# Shaping a minibinder against aspartate/glutamate leucyltransferase

Our target is aspartate/glutamate leucyltransferase, an enzyme that adds leucine to acidic protein N-termini. The site is a patch of strands, loops and helices that mixes aromatic and charged side chains.

Target sequence: MSSNTPSQLTRDLRFFLTVPHGCSYLPDREATTLFLDPQEQPGQGVYDALALLGFRRSGRHLYRPHCEGCRACISVRIPVEDFTPKRTQRKLISRNVDLETRMLPAAFYEEHYALYARYIRTRHADGDMYPPSHEQYRTFLTLDHPYARLIEFRLQGQLLGVAATDLLSHGVSAIYTFFDPSPAFERRSLGTYAILHQIELARRLGRPHVYLGYWIRQCRKMSYKQDFEPLEYLDGRHWRRQIPLVE

Starting minibinder, 69 residues: MEEVRKASRRKVSEEDIDRVLAVALDEFLEEFLKEARREGARGRIEVLATILYDPDDGPHLVIFARIRR

Predicted complex (target, then binder):
Amino acid sequence: MSSNTPSQLTRDLRFFLTVPHGCSYLPDREATTLFLDPQEQPGQGVYDALALLGFRRSGRHLYRPHCEGCRACISVRIPVEDFTPKRTQRKLISRNVDLETRMLPAAFYEEHYALYARYIRTRHADGDMYPPSHEQYRTFLTLDHPYARLIEFRLQGQLLGVAATDLLSHGVSAIYTFFDPSPAFERRSLGTYAILHQIELARRLGRPHVYLGYWIRQCRKMSYKQDFEPLEYLDGRHWRRQIPLVE
Amino acid sequence: MEEVRKASRRKVSEEDIDRVLAVALDEFLEEFLKEARREGARGRIEVLATILYDPDDGPHLVIFARIRR
């Protein structure tokens, strides 16, 4: 265990708590959100500590749920040393052995944005992220900090996918993946493959965990996170293999 | 007290951000300034309005406000 515990690293930090707002996952529930003060400009150590406490990153913000009476949003992570791919996952790894990968700083690259825009227009035309824009992309997926990375997946030079990934001292955080939505690549399951790649990346770096953000029992769009076994769930300050008993 | 600070978070769609921003900002700041005056804060207000793109839930308008001594 590191000598730098989360409580020691966060004692002098400032946080904002939101006023109550509607919960977008569970109808008729109120939510509040705890944000690290955006002026704190967190370095690696602060992010490492907050990730253990269930914070996630999007753009420049570190945040977590802080809801009264509701604990449905459960942070989850994969213990890398205990992960063994299932048969379907092994087949998927084999199907993608022809992909080359490269890790880059999380800066703006026009080719990446072009792919992102196609992805949003094709798969999320009915969603709240539509329409895509350069401003949206830069705010969401770029950050000038060494822990923020982008992983390219290329087939013979053609960009097929990008995974936004954070490197923590104790893990890898899978932030977001977008990929070529063409039917020709559907069997590659690049969203799932990107997570499998990040597990191997964490193993290669000697990092024990891959963080997958939040899981909600009642939310079917998040059920895929349980396909990665074993999975650990944050219950208070402890990461456990059992799903927390929550109401 | 050295500062009063509060935030708000509101789900938005990308196409509605500009329309919603002015209303959300006015409503939040009105309540924030009432609270700050009750607590005796005298400094300049600092406001940051930004979009949080939640990877699972899309865009949220987030407003941070503080006022210092």

All structures and binding effects here come from computer prediction, not laboratory testing. Each mutant is built on the current lead and compared with it. Replacements are always in the binder.

## Lys6 to Phe, Glu15 to Lys, Asp18 to Leu, Tyr53 to Glu

Lys6 lies against the target's Val19, while Glu15 and Asp18 offer little contact. Tyr53, on the second strand, nestles among the target's Met129, Gln136, Thr139 and Phe140. The predicted consequence for complex formation is a large loss. No reliable pose emerges. Trading a packed ring for a charge is one suspect among four.

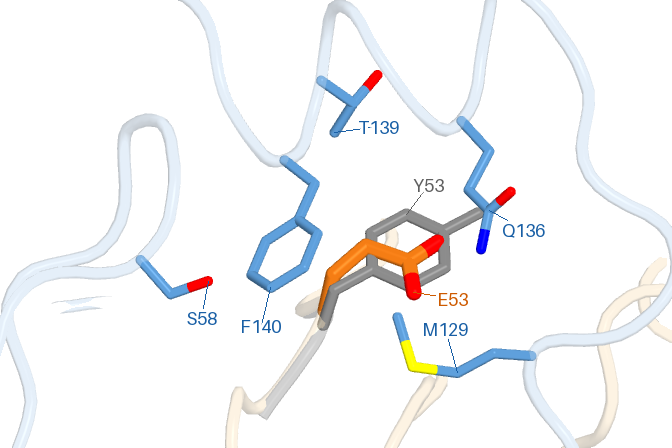
Tyr53 to Glu beside target Met129, Gln136, Thr139 and Phe140, with the old side chain gray, the new orange and the target blue. These views use one predicted model apiece and draw its polar contacts as dashes; the description keeps to bonds found in a majority of the models.

## Asp54 to Pro, Pro55 to Arg

Asp54 forms a salt bridge with the target's Arg56 and hydrogen bonds to its Tyr25 and Tyr63. Pro55, in the following loop, rests on target Arg56 and Phe140. Once both are replaced, the modelled interaction is badly undermined. Pro54 loses those bonds, and Arg55, despite new hydrogen bonds, sits near the target's Arg56 and Lys225. This positive patch probably resists another positive charge.

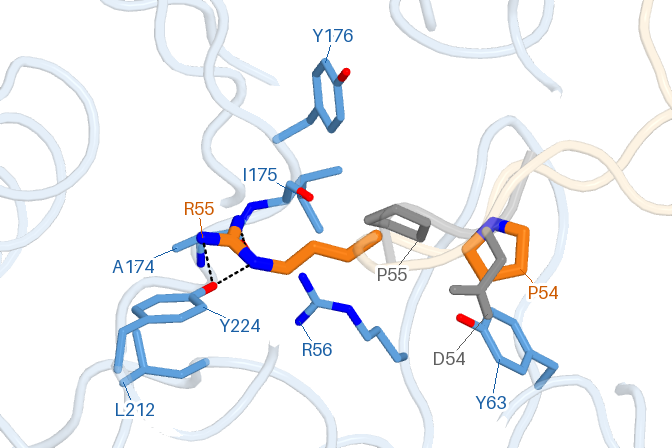
Asp54 to Pro and Pro55 to Arg near target Arg56, Tyr63, Ala174 and Tyr224.

## Leu48 to Asn, Asp54 to Gln

Leu48 leans on the target's Pro38, and Asp54 pairs with its Arg56. This mutant is predicted to bind much less readily. Asn48 loses its contact. Gln54 still bonds to target Tyr63, but neither it nor the binder's Asp56 bridges to Arg56, suggesting that hydrogen bonding cannot substitute for charge.

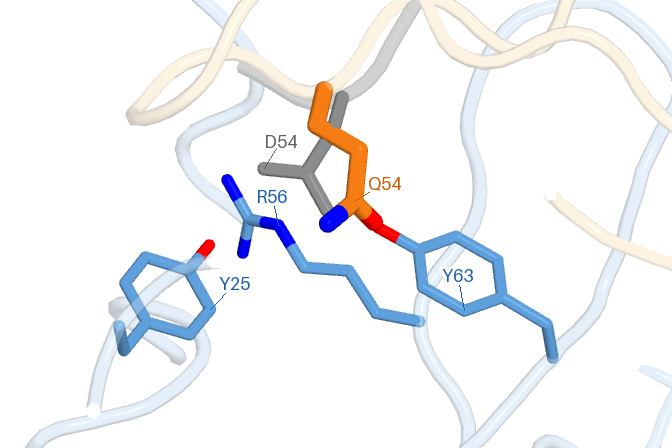
Asp54 to Gln with target Tyr25, Arg56 and Tyr63.

## Ser13 to Thr, Asp54 to Ala, Ala65 to Gly, Arg68 to Leu

Ser13 touches the target's Asp128, Asp54 holds its polar network, and Ala65 and Arg68 offer little contact. With these replacements, predicted binding is weakened. Thr13 keeps its contact, but Ala54 gives up the salt bridge and hydrogen bonds, a likely cost. Glycine may also loosen the third strand.

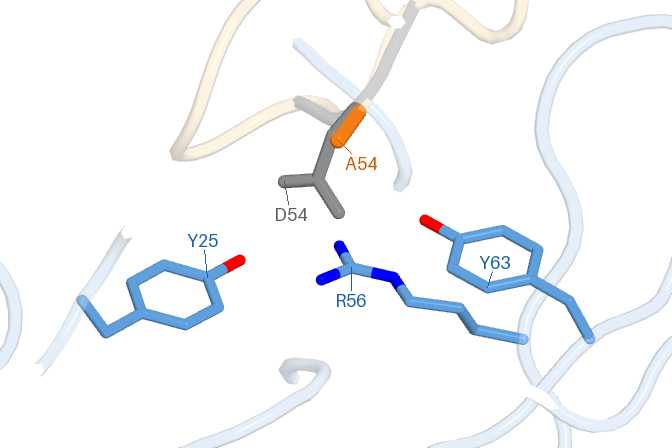
Asp54 to Ala with target Tyr25, Arg56 and Tyr63.

## Ala7 to Ile, Tyr53 to Phe

Let's talk about Ala7, which sits against the target's Phe16 and Thr18 while its backbone pairs with Leu17 and Val19. Tyr53, packed by target Phe140, also loses its hydroxyl. The combination hurts predicted binding severely. No trustworthy pose remains. Isoleucine may crowd the strand pairing, but we cannot separate that from the missing hydroxyl.

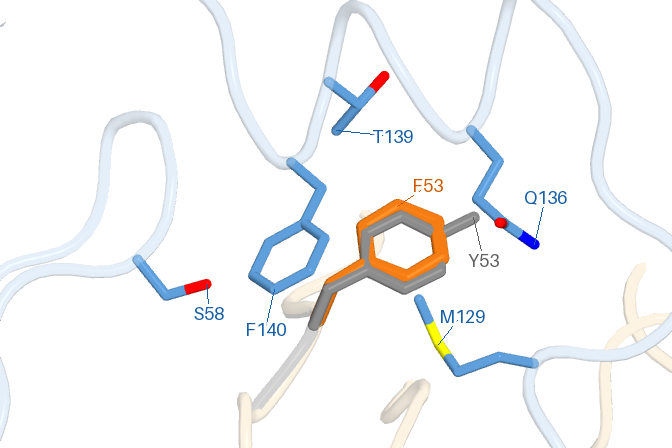
Tyr53 to Phe near target Met129, Gln136, Thr139 and Phe140.

## Ala7 to Ile, Tyr53 to Leu

Ala7, against the target's Phe16, again becomes isoleucine, while leucine replaces the ring beside target Met129 and Phe140. Against the current lead, this is predicted to be a far poorer binder. Again the pose is unresolved, and the shared isoleucine prevents us from judging leucine alone.

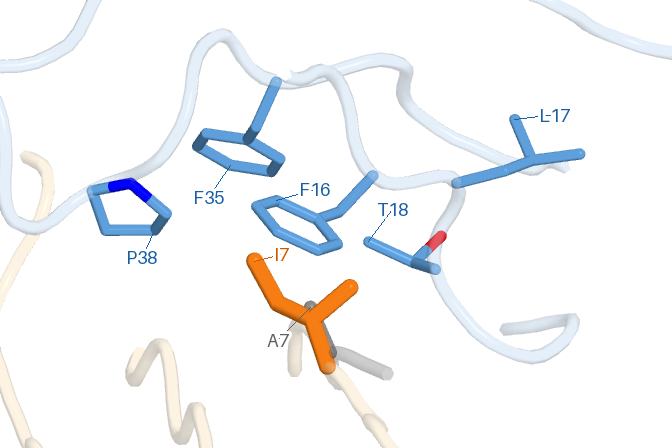
Ala7 to Ile near target Phe16, Leu17 and Thr18.

## Phe64 to Glu, Arg66 to Phe

On the third strand, Phe64 meets the target's Phe16, Phe35, Pro38 and His61, and Arg66 pairs with its Asp37. The computed result is a large loss. Glu64 no longer reaches Phe35 or His61, and Phe66 forfeits the salt bridge. Each seems mismatched: a charge among rings, and a ring beside an acid.

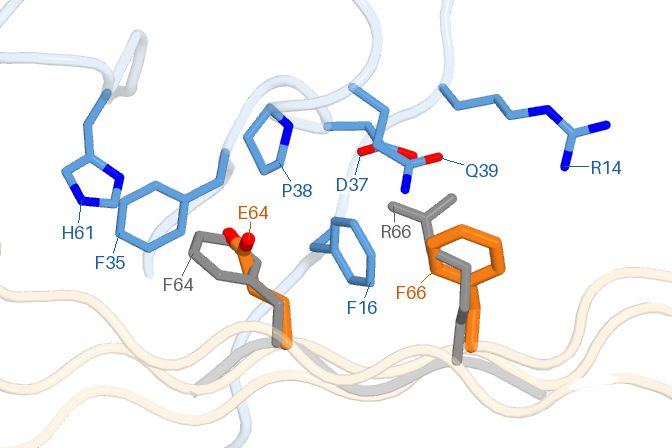
Phe64 to Glu and Arg66 to Phe with target Phe16, Phe35, Asp37 and His61.

## Lys6 to Met, Glu15 to Lys

Lys6, on the first strand, contacts the target's Val19, and helical Glu15 grazes its Tyr130 and Pro131. With both replaced, the modelled interaction is strengthened, and this becomes the current lead. Both positions keep their contacts. The binder's Glu3 gains a salt bridge to target Arg14 and Ser13 a hydrogen bond to target Asp128, though Ala7 loses its bond to target Leu17. Methionine may suit the nonpolar valine, but neither replacement is isolated.

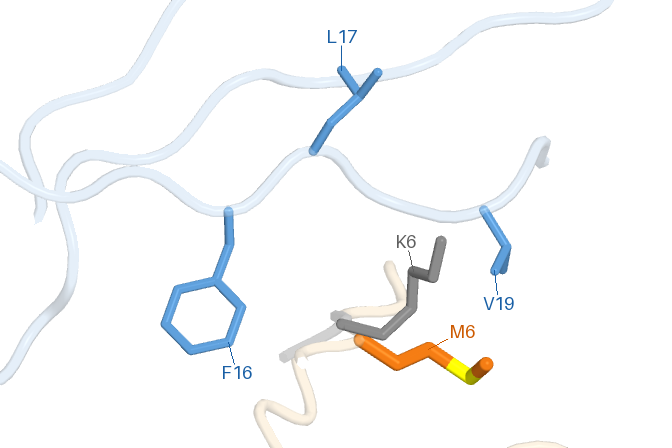
Lys6 to Met near target Phe16, Leu17 and Val19.

## Asp54 to Met, Phe64 to Tyr

Asp54 bridges to the target's Arg56, and Phe64 sits in the aromatic cluster around its Phe35. This mutant is expected to bind less readily. Tyr64 preserves the packing and adds a hydrogen bond to target His61, whereas Met54 merely rests on target Tyr63. The missing carboxylate is the likelier cause.

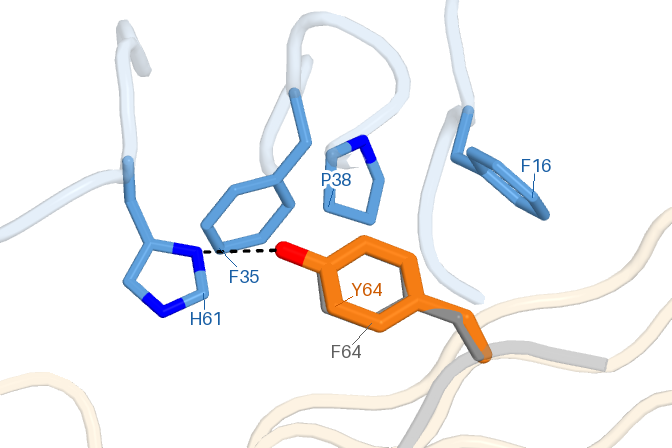
Phe64 to Tyr among target Phe16, Phe35, Pro38 and His61.

## Ala7 to Asp, Asp57 to Glu

Ala7 faces the target's Phe16 and Thr18. Asp57 hydrogen bonds to target Ser24 and, in the current lead, bridges to Lys221. When both change, predicted binding is greatly weakened. Glu57 keeps the bridge but loses the hydrogen bond. Asp7 gains bonds to the target backbone, yet tucking a charge against Phe16 may cost more than they repay.

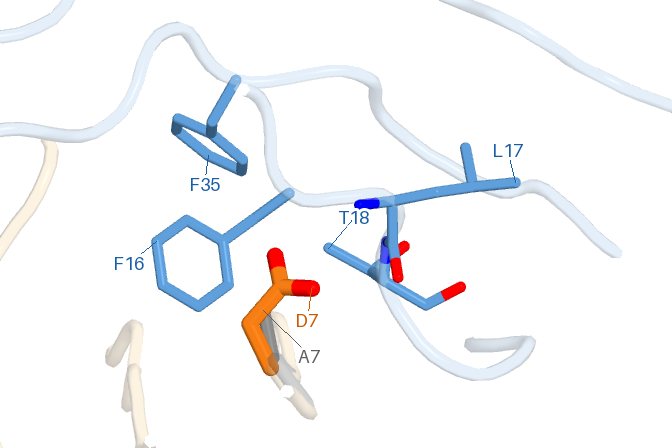
Ala7 to Asp with target Phe16, Leu17, Thr18 and Phe35.

## Leu33 to Glu, Ile51 to Pro

Consider Leu33, on the helix with no lasting target contact, and Ile51, which only brushes the target's Thr139 from the second strand. Replacing them helps predicted binding, and both carry forward into the current lead. Neither gains a contact, and the binder's Glu3 loses its salt bridge, so the contacts do not explain the improvement.

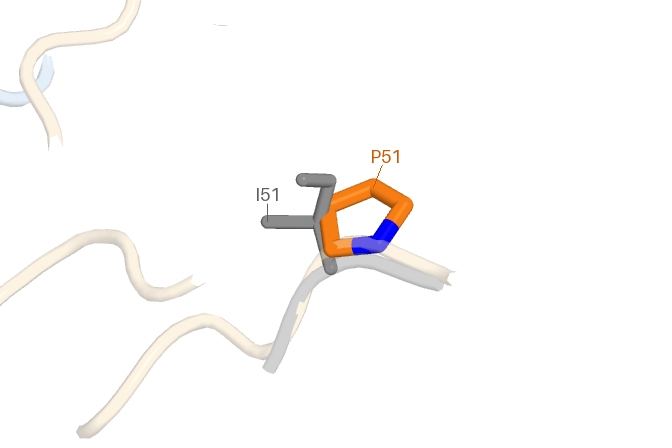
Ile51 to Pro, with no target residue close enough to draw.

## Ser13 to Glu, Tyr53 to Phe

Ser13 hydrogen bonds to the target's Asp128, and Tyr53 packs beside its Met129. The prediction is a much poorer binder. Phe53 retains tyrosine's contacts, but Glu13 lets go, and the binder's Glu14 loses its hold on target residues 128 to 130. Repulsion from Asp128 is plausible, although the missing hydroxyl may matter too.

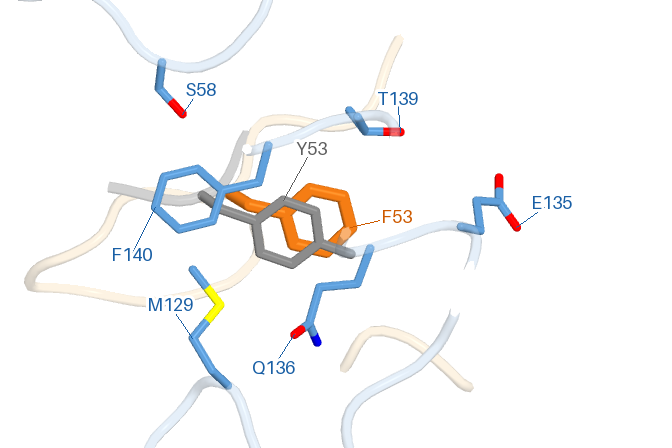
Tyr53 to Phe with target Ser58, Met129, Gln136, Thr139 and Phe140.

## Ser8 to Ile, Glu14 to Gln, Ala22 to Glu, Ala24 to Val

Ser8 skims the target's Thr18 and Val19. Glu14, on the helix, lies along target residues 128 to 131 and hydrogen bonds to Gln136. Neither alanine makes steady contact. The predicted effect is a gain, and all four join the current lead. Ile8 takes over from Met6 against target Val19, while Gln14 keeps glutamate's contacts without its charge. Better packing or less repulsion near target Asp128 could each contribute.

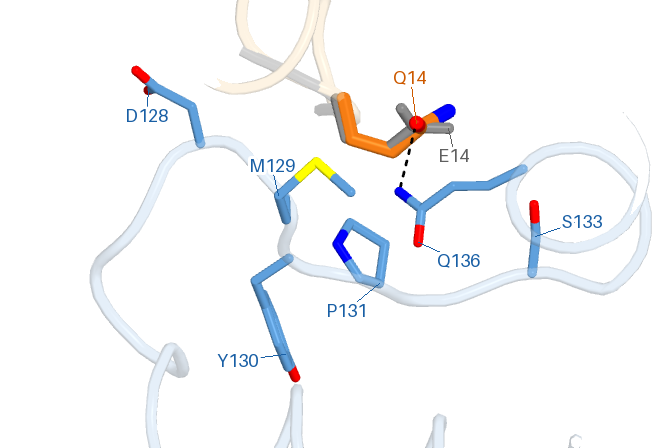
Glu14 to Gln with target Asp128, Met129, Tyr130, Pro131 and Gln136.

## Arg5 to Gln, Ala7 to Asn

Arg5 hydrogen bonds to the backbone of the target's Phe15, and both it and Ala7 touch target Phe16. After these replacements, the modelled interaction is undermined. Gln5 loses that bond, while Asn7 adds one to target Leu17. The lost bond or extra bulk at position 7 could be responsible.

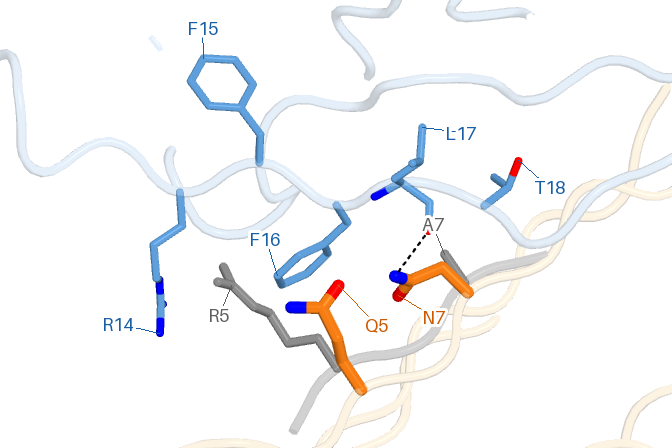
Arg5 to Gln and Ala7 to Asn along target Arg14 through Thr18.

## Ala7 to Leu, Phe64 to Lys

Ala7 and Phe64 both press on the target's Phe16, from different strands. This mutant is predicted to bind far less readily. With no dependable pose, we can only infer that crowding at one position and charge at the other spoil a nonpolar contact.

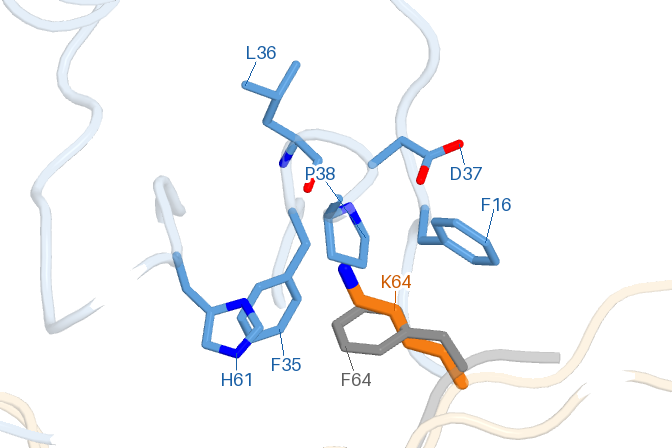
Phe64 to Lys, laid onto the earlier design's pose, near target Phe16, Phe35, Pro38 and His61.

## Met6 to Leu, Arg9 to His, Thr50 to His, Phe64 to Leu

Met6 now makes only glancing contact. Arg9 hydrogen bonds to the target's Thr33 and Thr50 to its His61, while Phe64 fills the aromatic cluster. With all four replaced, computed binding is weakened. Both histidines keep those bonds and add packing, but Leu64 misses target Phe35 and His61. Greasiness alone may not replace the ring's reach.

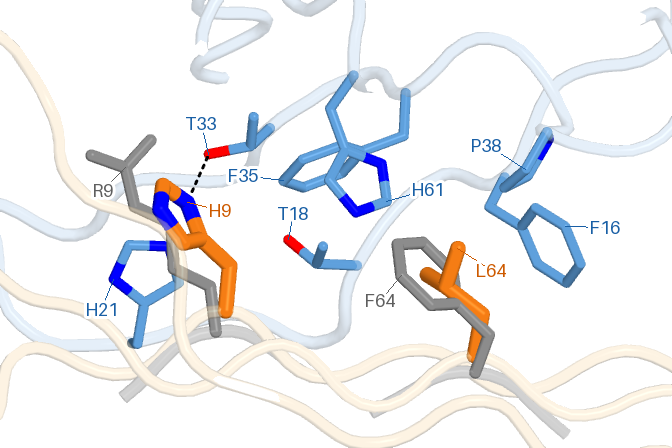
Arg9 to His and Phe64 to Leu with target Phe16, His21, Thr33, Phe35 and His61.

## Arg5 to Lys, Lys11 to Gly

Now take Arg5, bonded to the backbone of the target's Phe15, and Lys11, paired with its Asp128. Replacing them hurts predicted binding badly. The salt bridge disappears, Lys5 moves to target Val19, and Ala7 loses its packing and backbone bond. The first strand appears to slip out of register, perhaps because both tethers are gone.

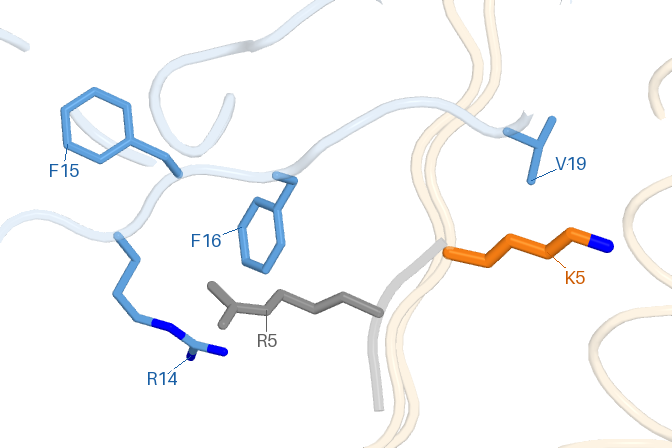
Arg5 to Lys with target Arg14, Phe15, Phe16 and Val19.

## Met1 to Asp, Arg5 to Val, Gln14 to Asn, His60 to Tyr

Met1 and His60 hardly reach the target. Arg5 bonds to its Phe15 backbone, and Gln14 reaches its Gln136. The mutant is predicted to be a far poorer binder. Tyr60 gains a hydrogen bond to target Ser24, but Val5 loses the Phe15 bond, and Asn14 loses Gln136 and some packing. Shorter side chains probably fall short at both positions.

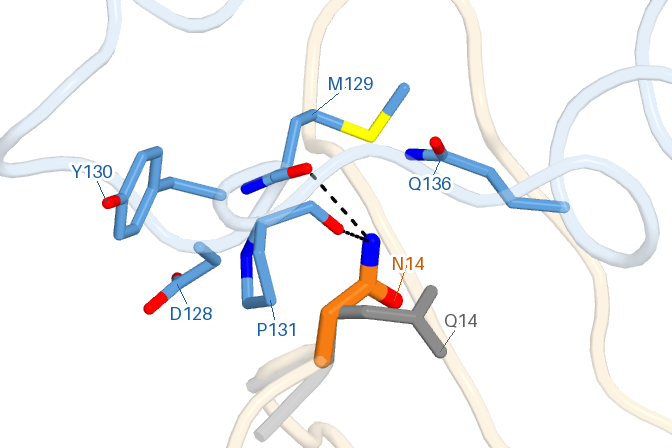
Gln14 to Asn with target Asp128, Met129, Pro131 and Gln136.

## The resulting design

The best design carries Lys6 to Met, Ser8 to Ile, Glu14 to Gln, Glu15 to Lys, Ala22 to Glu, Ala24 to Val, Leu33 to Glu and Ile51 to Pro. It is predicted to bind far better than the start, with a confidently modelled interface.

Final sequence: MEEVRMAIRRKVSQKDIDRVLEVVLDEFLEEFEKEARREGARGRIEVLATPLYDPDDGPHLVIFARIRR

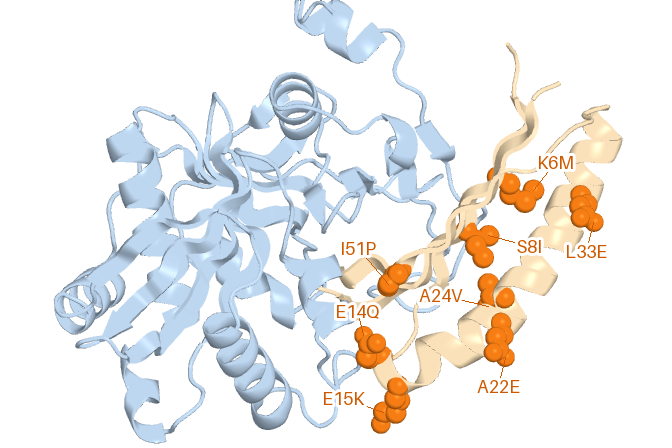
The final complex, target pale blue and binder pale orange, with side chains that differ from the start as orange spheres.

## What this target wants

Because replacements always come in groups, these preferences are inferences. On the binder's first strand, the predictions favor arginine at 5, a small alanine at 7 against target Phe16, and a nonpolar side chain at 8 beside target Val19. Near the target's Asp128, they favor lysine at 11, a small neutral residue at 13, and glutamine's length at 14.

Further along the binder, they favor keeping Leu48, Leu52, Tyr53 and Phe64 against the target's rings, and Arg66 opposite its Asp37. The turn is best left with Pro55 flanked by Asp54 and Asp56, whose charges complement the target's Arg56 and Lys225.

What the predictions disfavor is bulk at 7, charge at 53 or 64, an acid at 13, a positive charge at 55, and removal of the carboxylate at 54. The predicted gains come from adjusting the edges while that core stays intact.